Scientist: Which part of the target does this binder cover?

Colleague: It covers a patch where short helical stretches meet loops. Much of the patch is hydrophobic, with isoleucine, leucine, methionine, phenylalanine and proline exposed, and charged and histidine side chains lie among them. The target is a cytochrome c domain-containing protein from Betaproteobacteria, a family that holds heme through a CXXCH motif. The binder is a 93-residue minibinder that makes nearly all its contacts through its second and third helices.

Scientist: Here are the two chains I'm starting from.

Target: MSFARTLAATLGASATLACLSTADAASPRCPESRATKKAPDDYLQRKNPVAPEAYKKKVAEEIFFGDGLSIACASCHGAKGDGAGDMASMFDPPPRNFRCKATMADVPDGQVFWVVRFGSPGTSMPPHKHLSDERIWQVVLYLRQLAN

Starting binder: GDKELYEKYVKGLKKEVKKLKKLKKKFEKKVKNEELRAKVVNLAEILILFNKVLAKRYGPGDVKKMKKHYKKLMKLTKDNVKFALKKVKELDN

Structure prediction before any mutation:
Amino acid sequence: MSFARTLAATLGASATLACLSTADAASPRCPESRATKKAPDDYLQRKNPVAPEAYKKKVAEEIFFGDGLSIACASCHGAKGDGAGDMASMFDPPPRNFRCKATMADVPDGQVFWVVRFGSPGTSMPPHKHLSDERIWQVVLYLRQLAN
Amino acid sequence: GDKELYEKYVKGLKKEVKKLKKLKKKFEKKVKNEELRAKVVNLAEILILFNKVLAKRYGPGDVKKMKKHYKKLMKLTKDNVKFALKKVKELDN
């Protein structure tokens, strides 16, 4: 009884520290449960019109990693797209982890498109009003490549 | 101390927001090329947001965490503003 109680207390303290470290260090969250505002229905219903054969990886990477006149997605989302960019701990909630298949499977392409265009209300994800629709759709394909 | 350093960082971030709002308005009014204007206005808006976020993210007890982000954000802001101004001068007909 006392031996088991001591082990449980130690494990409990360690688990608590691990949870705090994960939340505080902007570590990859998967799955992620957060209430994000849904896009309007006309955006939610949109399917990515860019076929896999028309994917322009170089274009998507220039947007994701930055071209000098725009802020790189990777600055916040990380070079791996795991939500652990150099600036990630500055934000609450932290940047979304695109590598999490469990989370991303439930996020329609139209929702991703809308968030890139208009930002995510209640978060620090900014709008990217300067990107054309086609370029946003290319980024959506890139983001889908990151999911497990 | 830490409180004075925190207050210096917040003041610097708020000053940067004011500069960026003026720059955004300048870009909106004076950049003739529509595509270039959209890019540099959006850049200014993003930088405004990031500086506002950092100014509110931490308190005086977190100044060491704030310092790391402050340095990175000031460099990011300065470099991007410098580049945007250069491109407007070179490309805006």

Colleague: Keep in mind that everything here is computed, not measured: the structures are models, and each change in binding reflects how favorably a structure prediction model rates that variant's interface.

Scientist: Then the starting binder is the first baseline. Take R57K, near the end of helix 2. Is that variant worse at binding the target than the baseline?

Colleague: No, it is predicted to be equivalent, so the baseline stays. R57 hydrogen-bonds to the backbone of the target's S89 and M90 and packs against M90. K57 keeps only the M90 packing, and the neighboring Y58 loses its own hydrogen bond to the S89 backbone. Lysine is still long and positively charged, which may be why the loss costs so little.

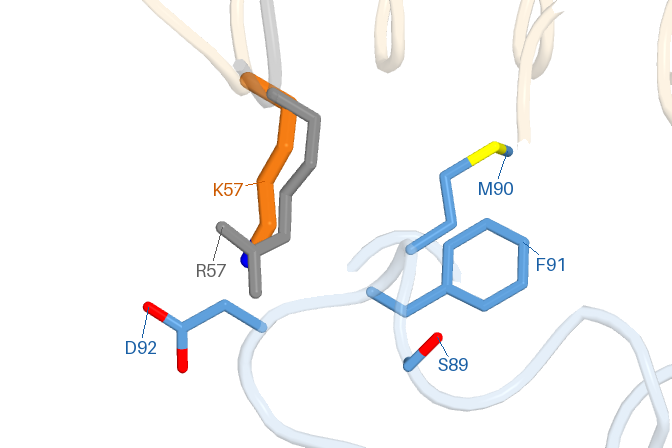
Close-up of R57K, with the old side chain in gray, the new one in orange, and the target's S89, M90, F91 and D92 in blue. Throughout, dashed lines are the polar contacts of just the one model drawn; the text follows the consensus of the predictions, so the two can differ.

Scientist: Next, L49A/L54F/A84V, two mutations in helix 2 and one in helix 3. Could they give the binder a tighter hold on the target?

Colleague: No, the predicted hold stays similar, and the baseline is unchanged. L49 packs on the target's S124 and P126, and A49 loses both. L54 packs on M90, and F54 has no steady contact. Residue 84 only grazes L69 before and after. Elsewhere, the binder's K39 gains a salt bridge with the target's D67, an attraction between opposite charges that may offset some of the loss. The three mutations can't be judged separately.

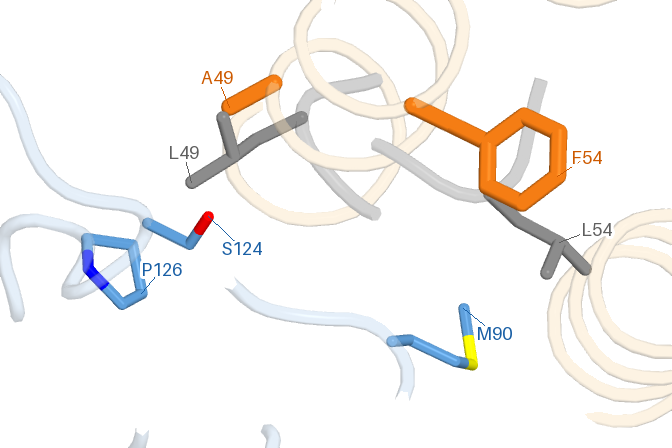
Close-up of L49A and L54F beside the target's M90, S124 and P126.

Scientist: What about N80A in helix 3? Is the design a worse binder after it than the baseline is?

Colleague: No, it is predicted to bind about the same, so we keep the baseline. N80 only brushes the target's G68, S70 and I71, and A80 touches nothing steadily. There is probably little to lose at this position. The salt bridges do shift: K39 gains one with D67, while E45 gives up its own with the target's K129.

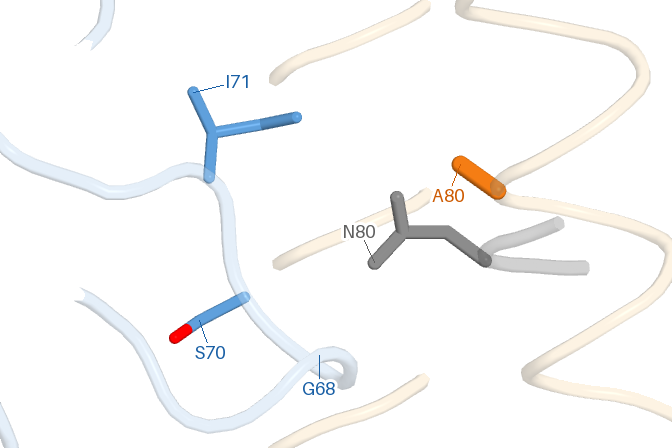
Close-up of N80A beside the target's G68, S70 and I71.

Scientist: Now L43W/L49F/R57K, all in helix 2. Does the binder bind the target more or less avidly?

Colleague: Less avidly, the prediction suggests, and the baseline holds. L43 packs on the target's I71, but W43 sits on L69 and S70 instead. F49 keeps S124 and loses P126. K57 again lacks the backbone hydrogen bonds, and E45 loses its salt bridge with K129. R57K is neutral alone on this same baseline, so the bulky aromatics are the likelier problem, though the design can't say which one.

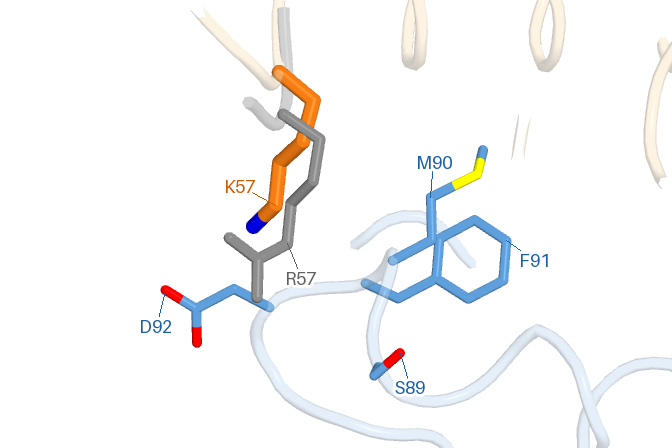
Close-up of R57K, from the design that also carries L43W and L49F, beside the target's S89, M90, F91 and D92.

Scientist: Should L49V/R57Y/F83M go into the affinity-maturation round? That's two mutations in helix 2 and one in helix 3.

Colleague: No; it is predicted to undermine binding severely, so the baseline stays. The original L49 packs on the target's S124 and P126, R57 holds the S89 and M90 backbone, and F83 packs on G68 and L69. For the mutant, the model can't place the binder reliably, so there are no new contacts to interpret. Tyrosine does remove the positive charge at 57, which lysine keeps, and that may contribute. The three mutations arrive together, so the blame can't be divided.

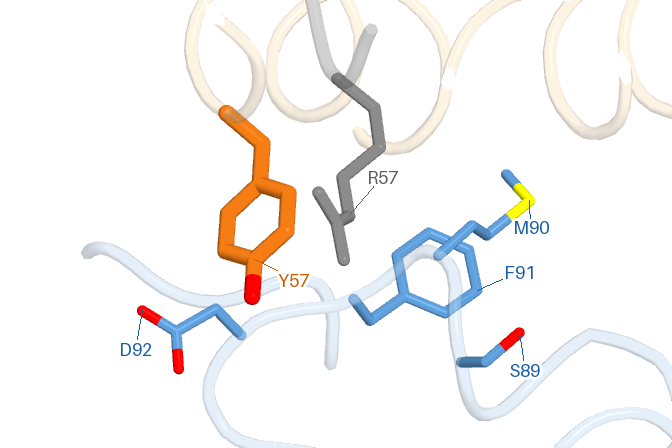
Close-up of R57Y beside the target's S89, M90, F91 and D92.

Scientist: L36I, near the start of helix 2, is a subtle one. Is it worse at binding the target than the baseline?

Colleague: No, it is predicted to be better, and it becomes the new baseline. The contacts don't fully explain why. L36 only grazes the target's L69, and I36 has no steady contact at all. Its neighbors do more: K39 pairs with D67 and packs on L69, and V40 also reaches L69. Against that, F50 and L76 let go of I71, and F83 lets go of L69. The K39 salt bridge also appears in designs that are no better, so it can't be the whole answer.

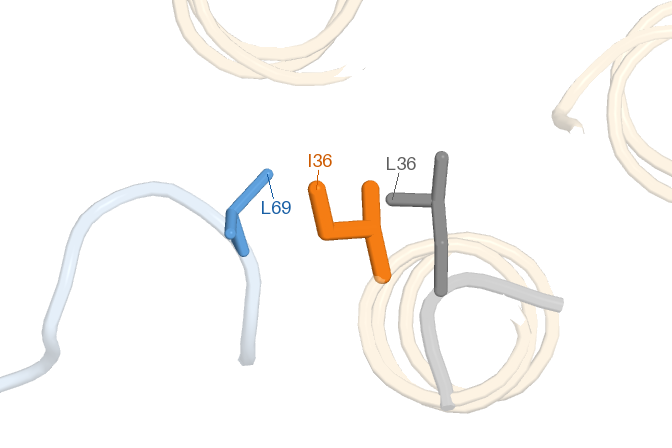
Close-up of L36I beside the target's L69.

Scientist: On top of I36, then: L43M/L49S in helix 2 and F83E in helix 3. Could this give a tighter hold on the target?

Colleague: Yes, a much tighter one by prediction, so all three mutations carry forward. L43 packs on the target's L69 and I71, while M43 packs on S70 and I71. S49 gives up L49's contact with P126, but the binder's F50 now packs there. F83 barely meets G68 in this baseline, and E83 packs on it. N80 also gains I71. F50 taking over P126 may help make up for the lost leucine, but nothing here shows which mutation matters most.

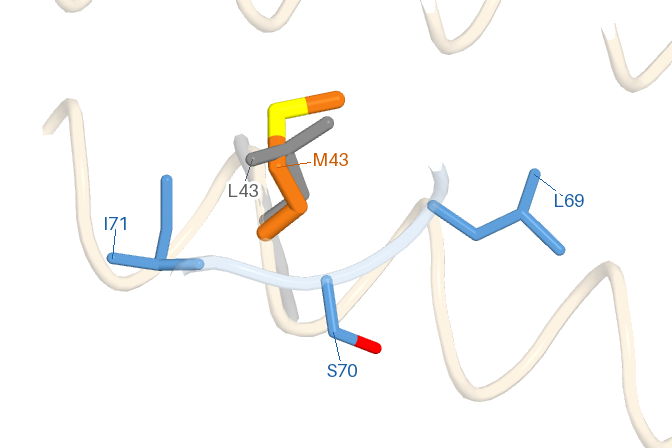
Close-up of L43M beside the target's L69, S70 and I71.

Scientist: Let me test that glutamate with E83A. Is the design a worse binder after it than the baseline is?

Colleague: No, it is predicted to bind about the same, and the baseline keeps E83. Both E83 and A83 pack on the target's G68. Glycine has no side chain for the glutamate to pair with, so the charge probably adds little.

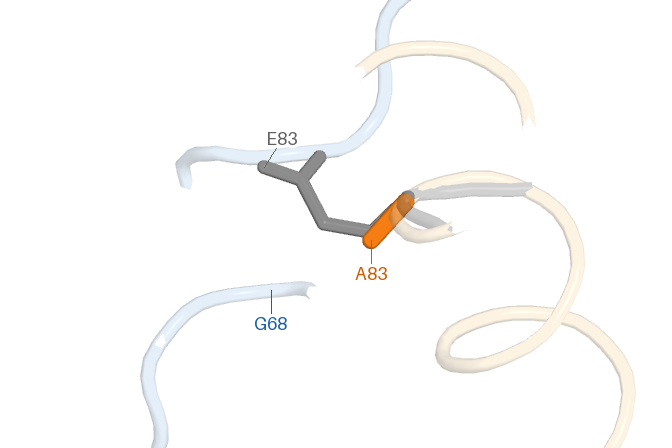
Close-up of E83A beside the target's G68, with the old binder laid onto the new pose.

Scientist: F50M is in the middle of helix 2. Does the binder hold on more or less avidly?

Colleague: Apparently neither; predicted binding looks unchanged, and F50 stays in the baseline. F50 packs on the target's C76, M90, F91 and P126. M50 packs on M87 and F91, while I46 picks up H128 and H69 picks up M87. Methionine is also large and hydrophobic, which probably lets it stand in for phenylalanine.

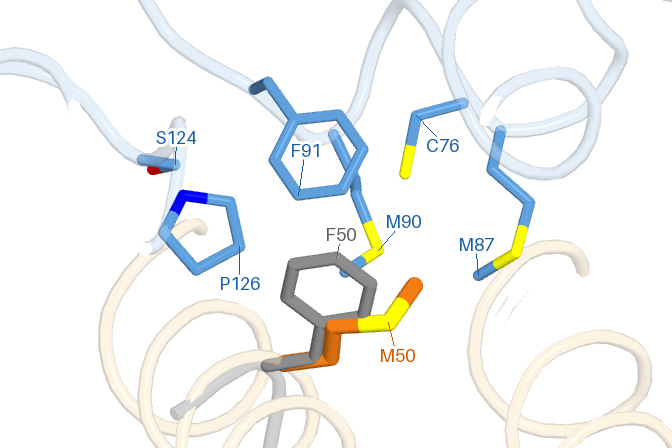
Close-up of F50M beside the target's C76, M87, M90, F91, S124 and P126.

Scientist: Back to position 83, this time with E83T. Should it go into the affinity-maturation round?

Colleague: Optional; predicted binding seems unaffected, so the baseline doesn't change. T83 packs on the target's G68, just as E83 does. Like the alanine result, this suggests that the contact doesn't depend on charge.

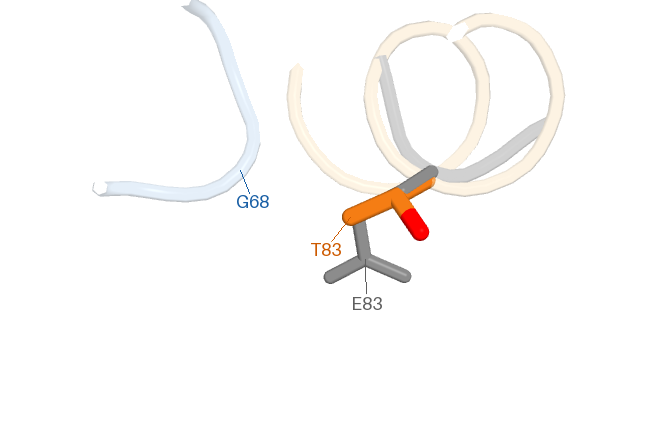
Close-up of E83T beside the target's G68.

Scientist: And L47N in helix 2? Is that variant worse at binding the target than the baseline?

Colleague: Yes, it is predicted to be worse, and L47 stays. L47 packs on the target's I71, whereas N47 only skims it. F50 also loses P126, and N80 loses I71. A polar asparagine is probably a poor partner for a hydrophobic isoleucine.

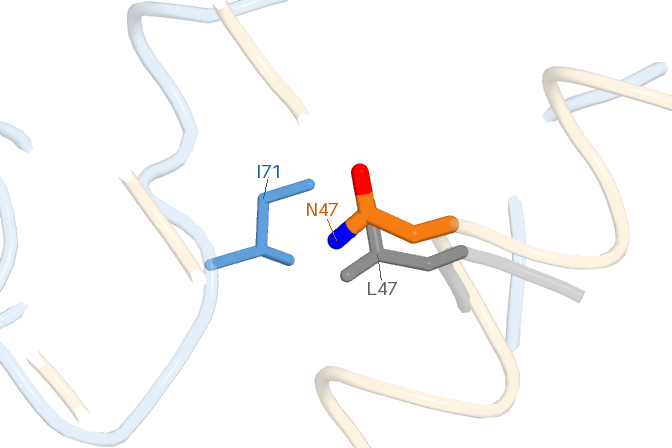
Close-up of L47N beside the target's I71.

Scientist: Position 36 again, now with I36F. Could a larger side chain tighten the hold?

Colleague: No, the predicted hold is looser, so I36 remains. Both I36 and F36 pack on the target's L69, so the direct contact survives. Around it, V40 loses L69, K87 loses G68, and A84 loses a backbone-to-backbone hydrogen bond with G68. R57 does gain a hydrogen bond to the S89 backbone. The bulkier ring may disturb its neighbors.

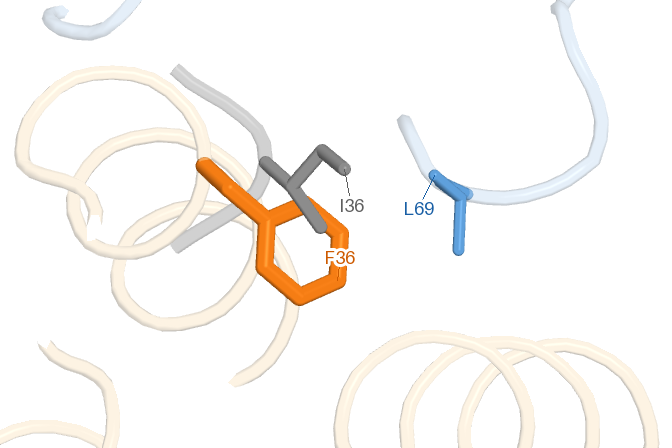
Close-up of I36F beside the target's L69.

Scientist: Next is A38E/M43A in helix 2 with V88I in helix 3. Is this a worse binder than the baseline?

Colleague: No, it is predicted to bind about the same, and the baseline stands. A38 packs on the target's H130, which E38 barely reaches. M43 covers S70 and I71, and A43 keeps only I71. V88 just grazes L69, and I88 has no steady contact. V40, A84 and K87 lose the same contacts as in the I36F design, yet binding holds here, so those losses don't settle the matter alone. New hydrogen bonds from R57 to the S89 backbone and from N80 to the L69 backbone may compensate.

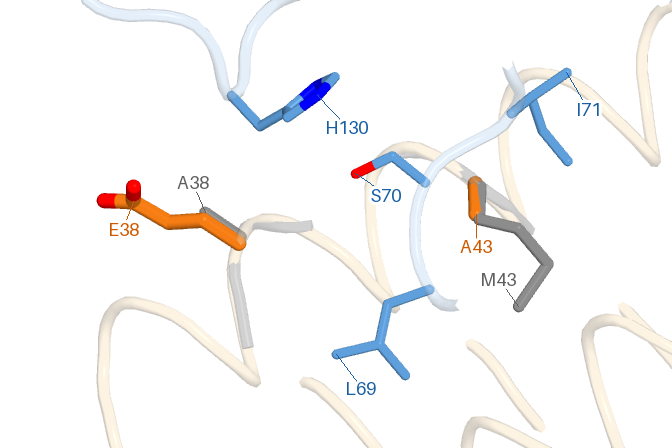
Close-up of M43A and A38E beside the target's L69, S70, I71 and H130.

Scientist: What if I36L puts the original leucine back? More or less avid?

Colleague: Less avid, it seems from the prediction, so I36 stays. I36 packs on the target's L69, and L36 barely meets it. V40, A84 and K87 again lose their contacts with L69 and G68. Leucine and isoleucine are equally large and hydrophobic, so side-chain shape probably matters here.

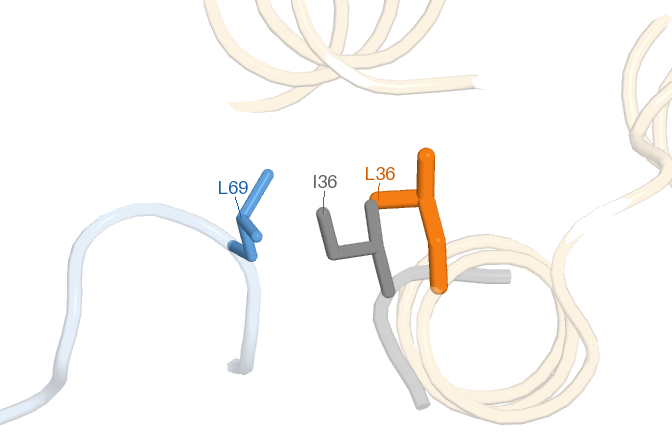
Close-up of I36L beside the target's L69.

Scientist: L76F is in helix 3. Should it go into the affinity-maturation round?

Colleague: Yes; it is predicted to boost binding, and F76 joins the baseline. L76 packs only on the target's M87, while F76 covers I71, S75 and M87. L73 adds M90, and the binder's E35 forms a salt bridge with the target's R135. V53 loses F91. The larger aromatic side chain probably covers more of this hydrophobic patch.

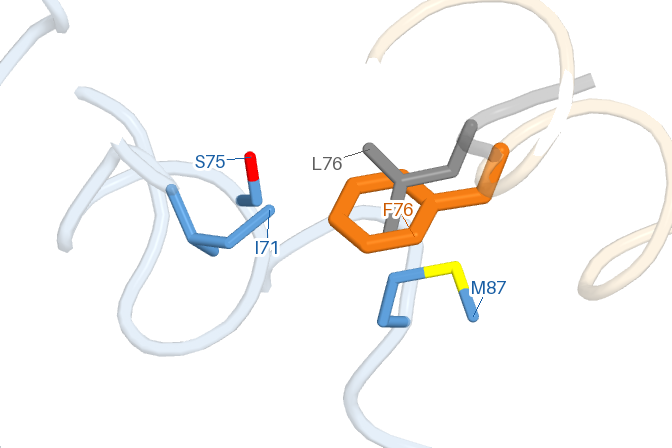
Close-up of L76F beside the target's I71, S75 and M87.

Scientist: Now K39L in helix 2, which trades a charge for a hydrophobic side chain. Is it worse at binding than the baseline?

Colleague: Yes, it is predicted to be worse, and K39 stays. K39 pairs with the target's D67 and packs on L69 and H130. L39 keeps the packing but has no charge to offer D67. The E35 salt bridge with R135 disappears too, as do A38's contact with H130 and N42's with H128. Losing the charge pairing is the likeliest reason.

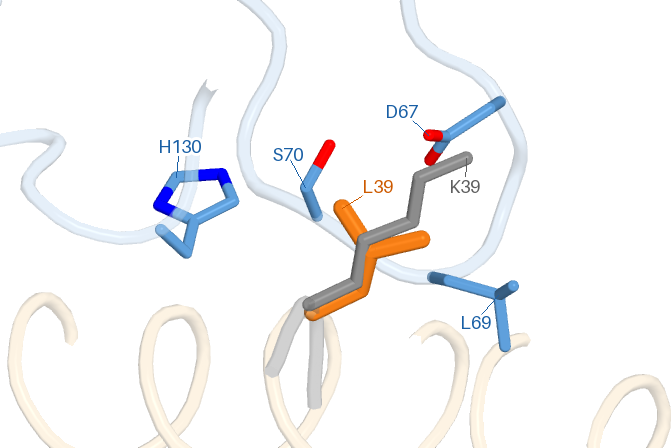
Close-up of K39L beside the target's D67, L69, S70 and H130.

Scientist: So which design is the best overall?

Colleague: The baseline with F76. It differs from the starting binder by L36I/L43M/L49S/L76F/F83E, and it is predicted to bind far better, with a confidently modelled interface.

Final binder: GDKELYEKYVKGLKKEVKKLKKLKKKFEKKVKNEEIRAKVVNMAEILISFNKVLAKRYGPGDVKKMKKHYKKLMKFTKDNVKEALKKVKELDN

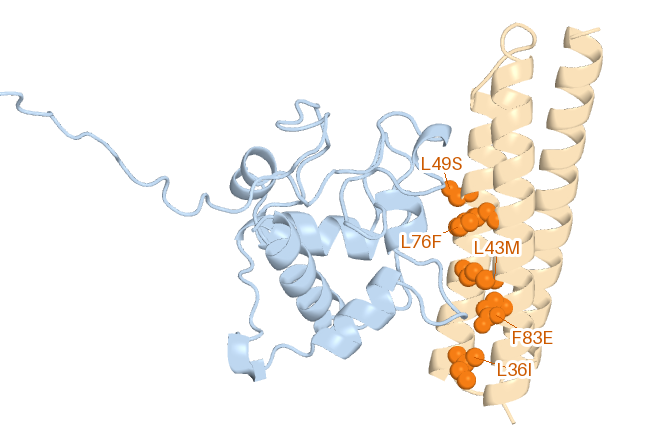
The whole final complex, with the target in pale blue, the binder in pale orange, and the side chains that differ from the start as orange spheres.

Scientist: What does this target want from a binder?

Colleague: The predictions favor a hydrophobic core with well-placed charges. In the core, position 76 favors a large aromatic over the target's I71, S75 and M87, and position 47 needs a hydrophobic side chain against I71. Position 50 accepts phenylalanine or methionine. Position 36 favors isoleucine over both leucine and phenylalanine, although its contacts only partly show why.

Scientist: And the charges?

Colleague: Keep lysine at 39 for the target's D67. A positive side chain at 57 looks sensible: lysine matches arginine in the starting binder, while tyrosine appears only in a design that fails badly alongside two other mutations. In the final model, E45 pairs with K129 and E35 with R135, but neither glutamate is ever mutated, so their value is untested.

Scientist: Where is there freedom, and what should I avoid?

Colleague: Position 83 takes glutamate, alanine or threonine equally well, and N80 can become alanine in the starting binder. Positions 43 and 49 are less certain, because they only ever change in company. Methionine at 43 and serine at 49 belong to the design with the large gain, while tryptophan at 43 and phenylalanine at 49 share a design that weakens. The predictions advise against a polar residue at 47, an uncharged one at 39, and swapping out I36. Whether any of these designs really binds is still unknown.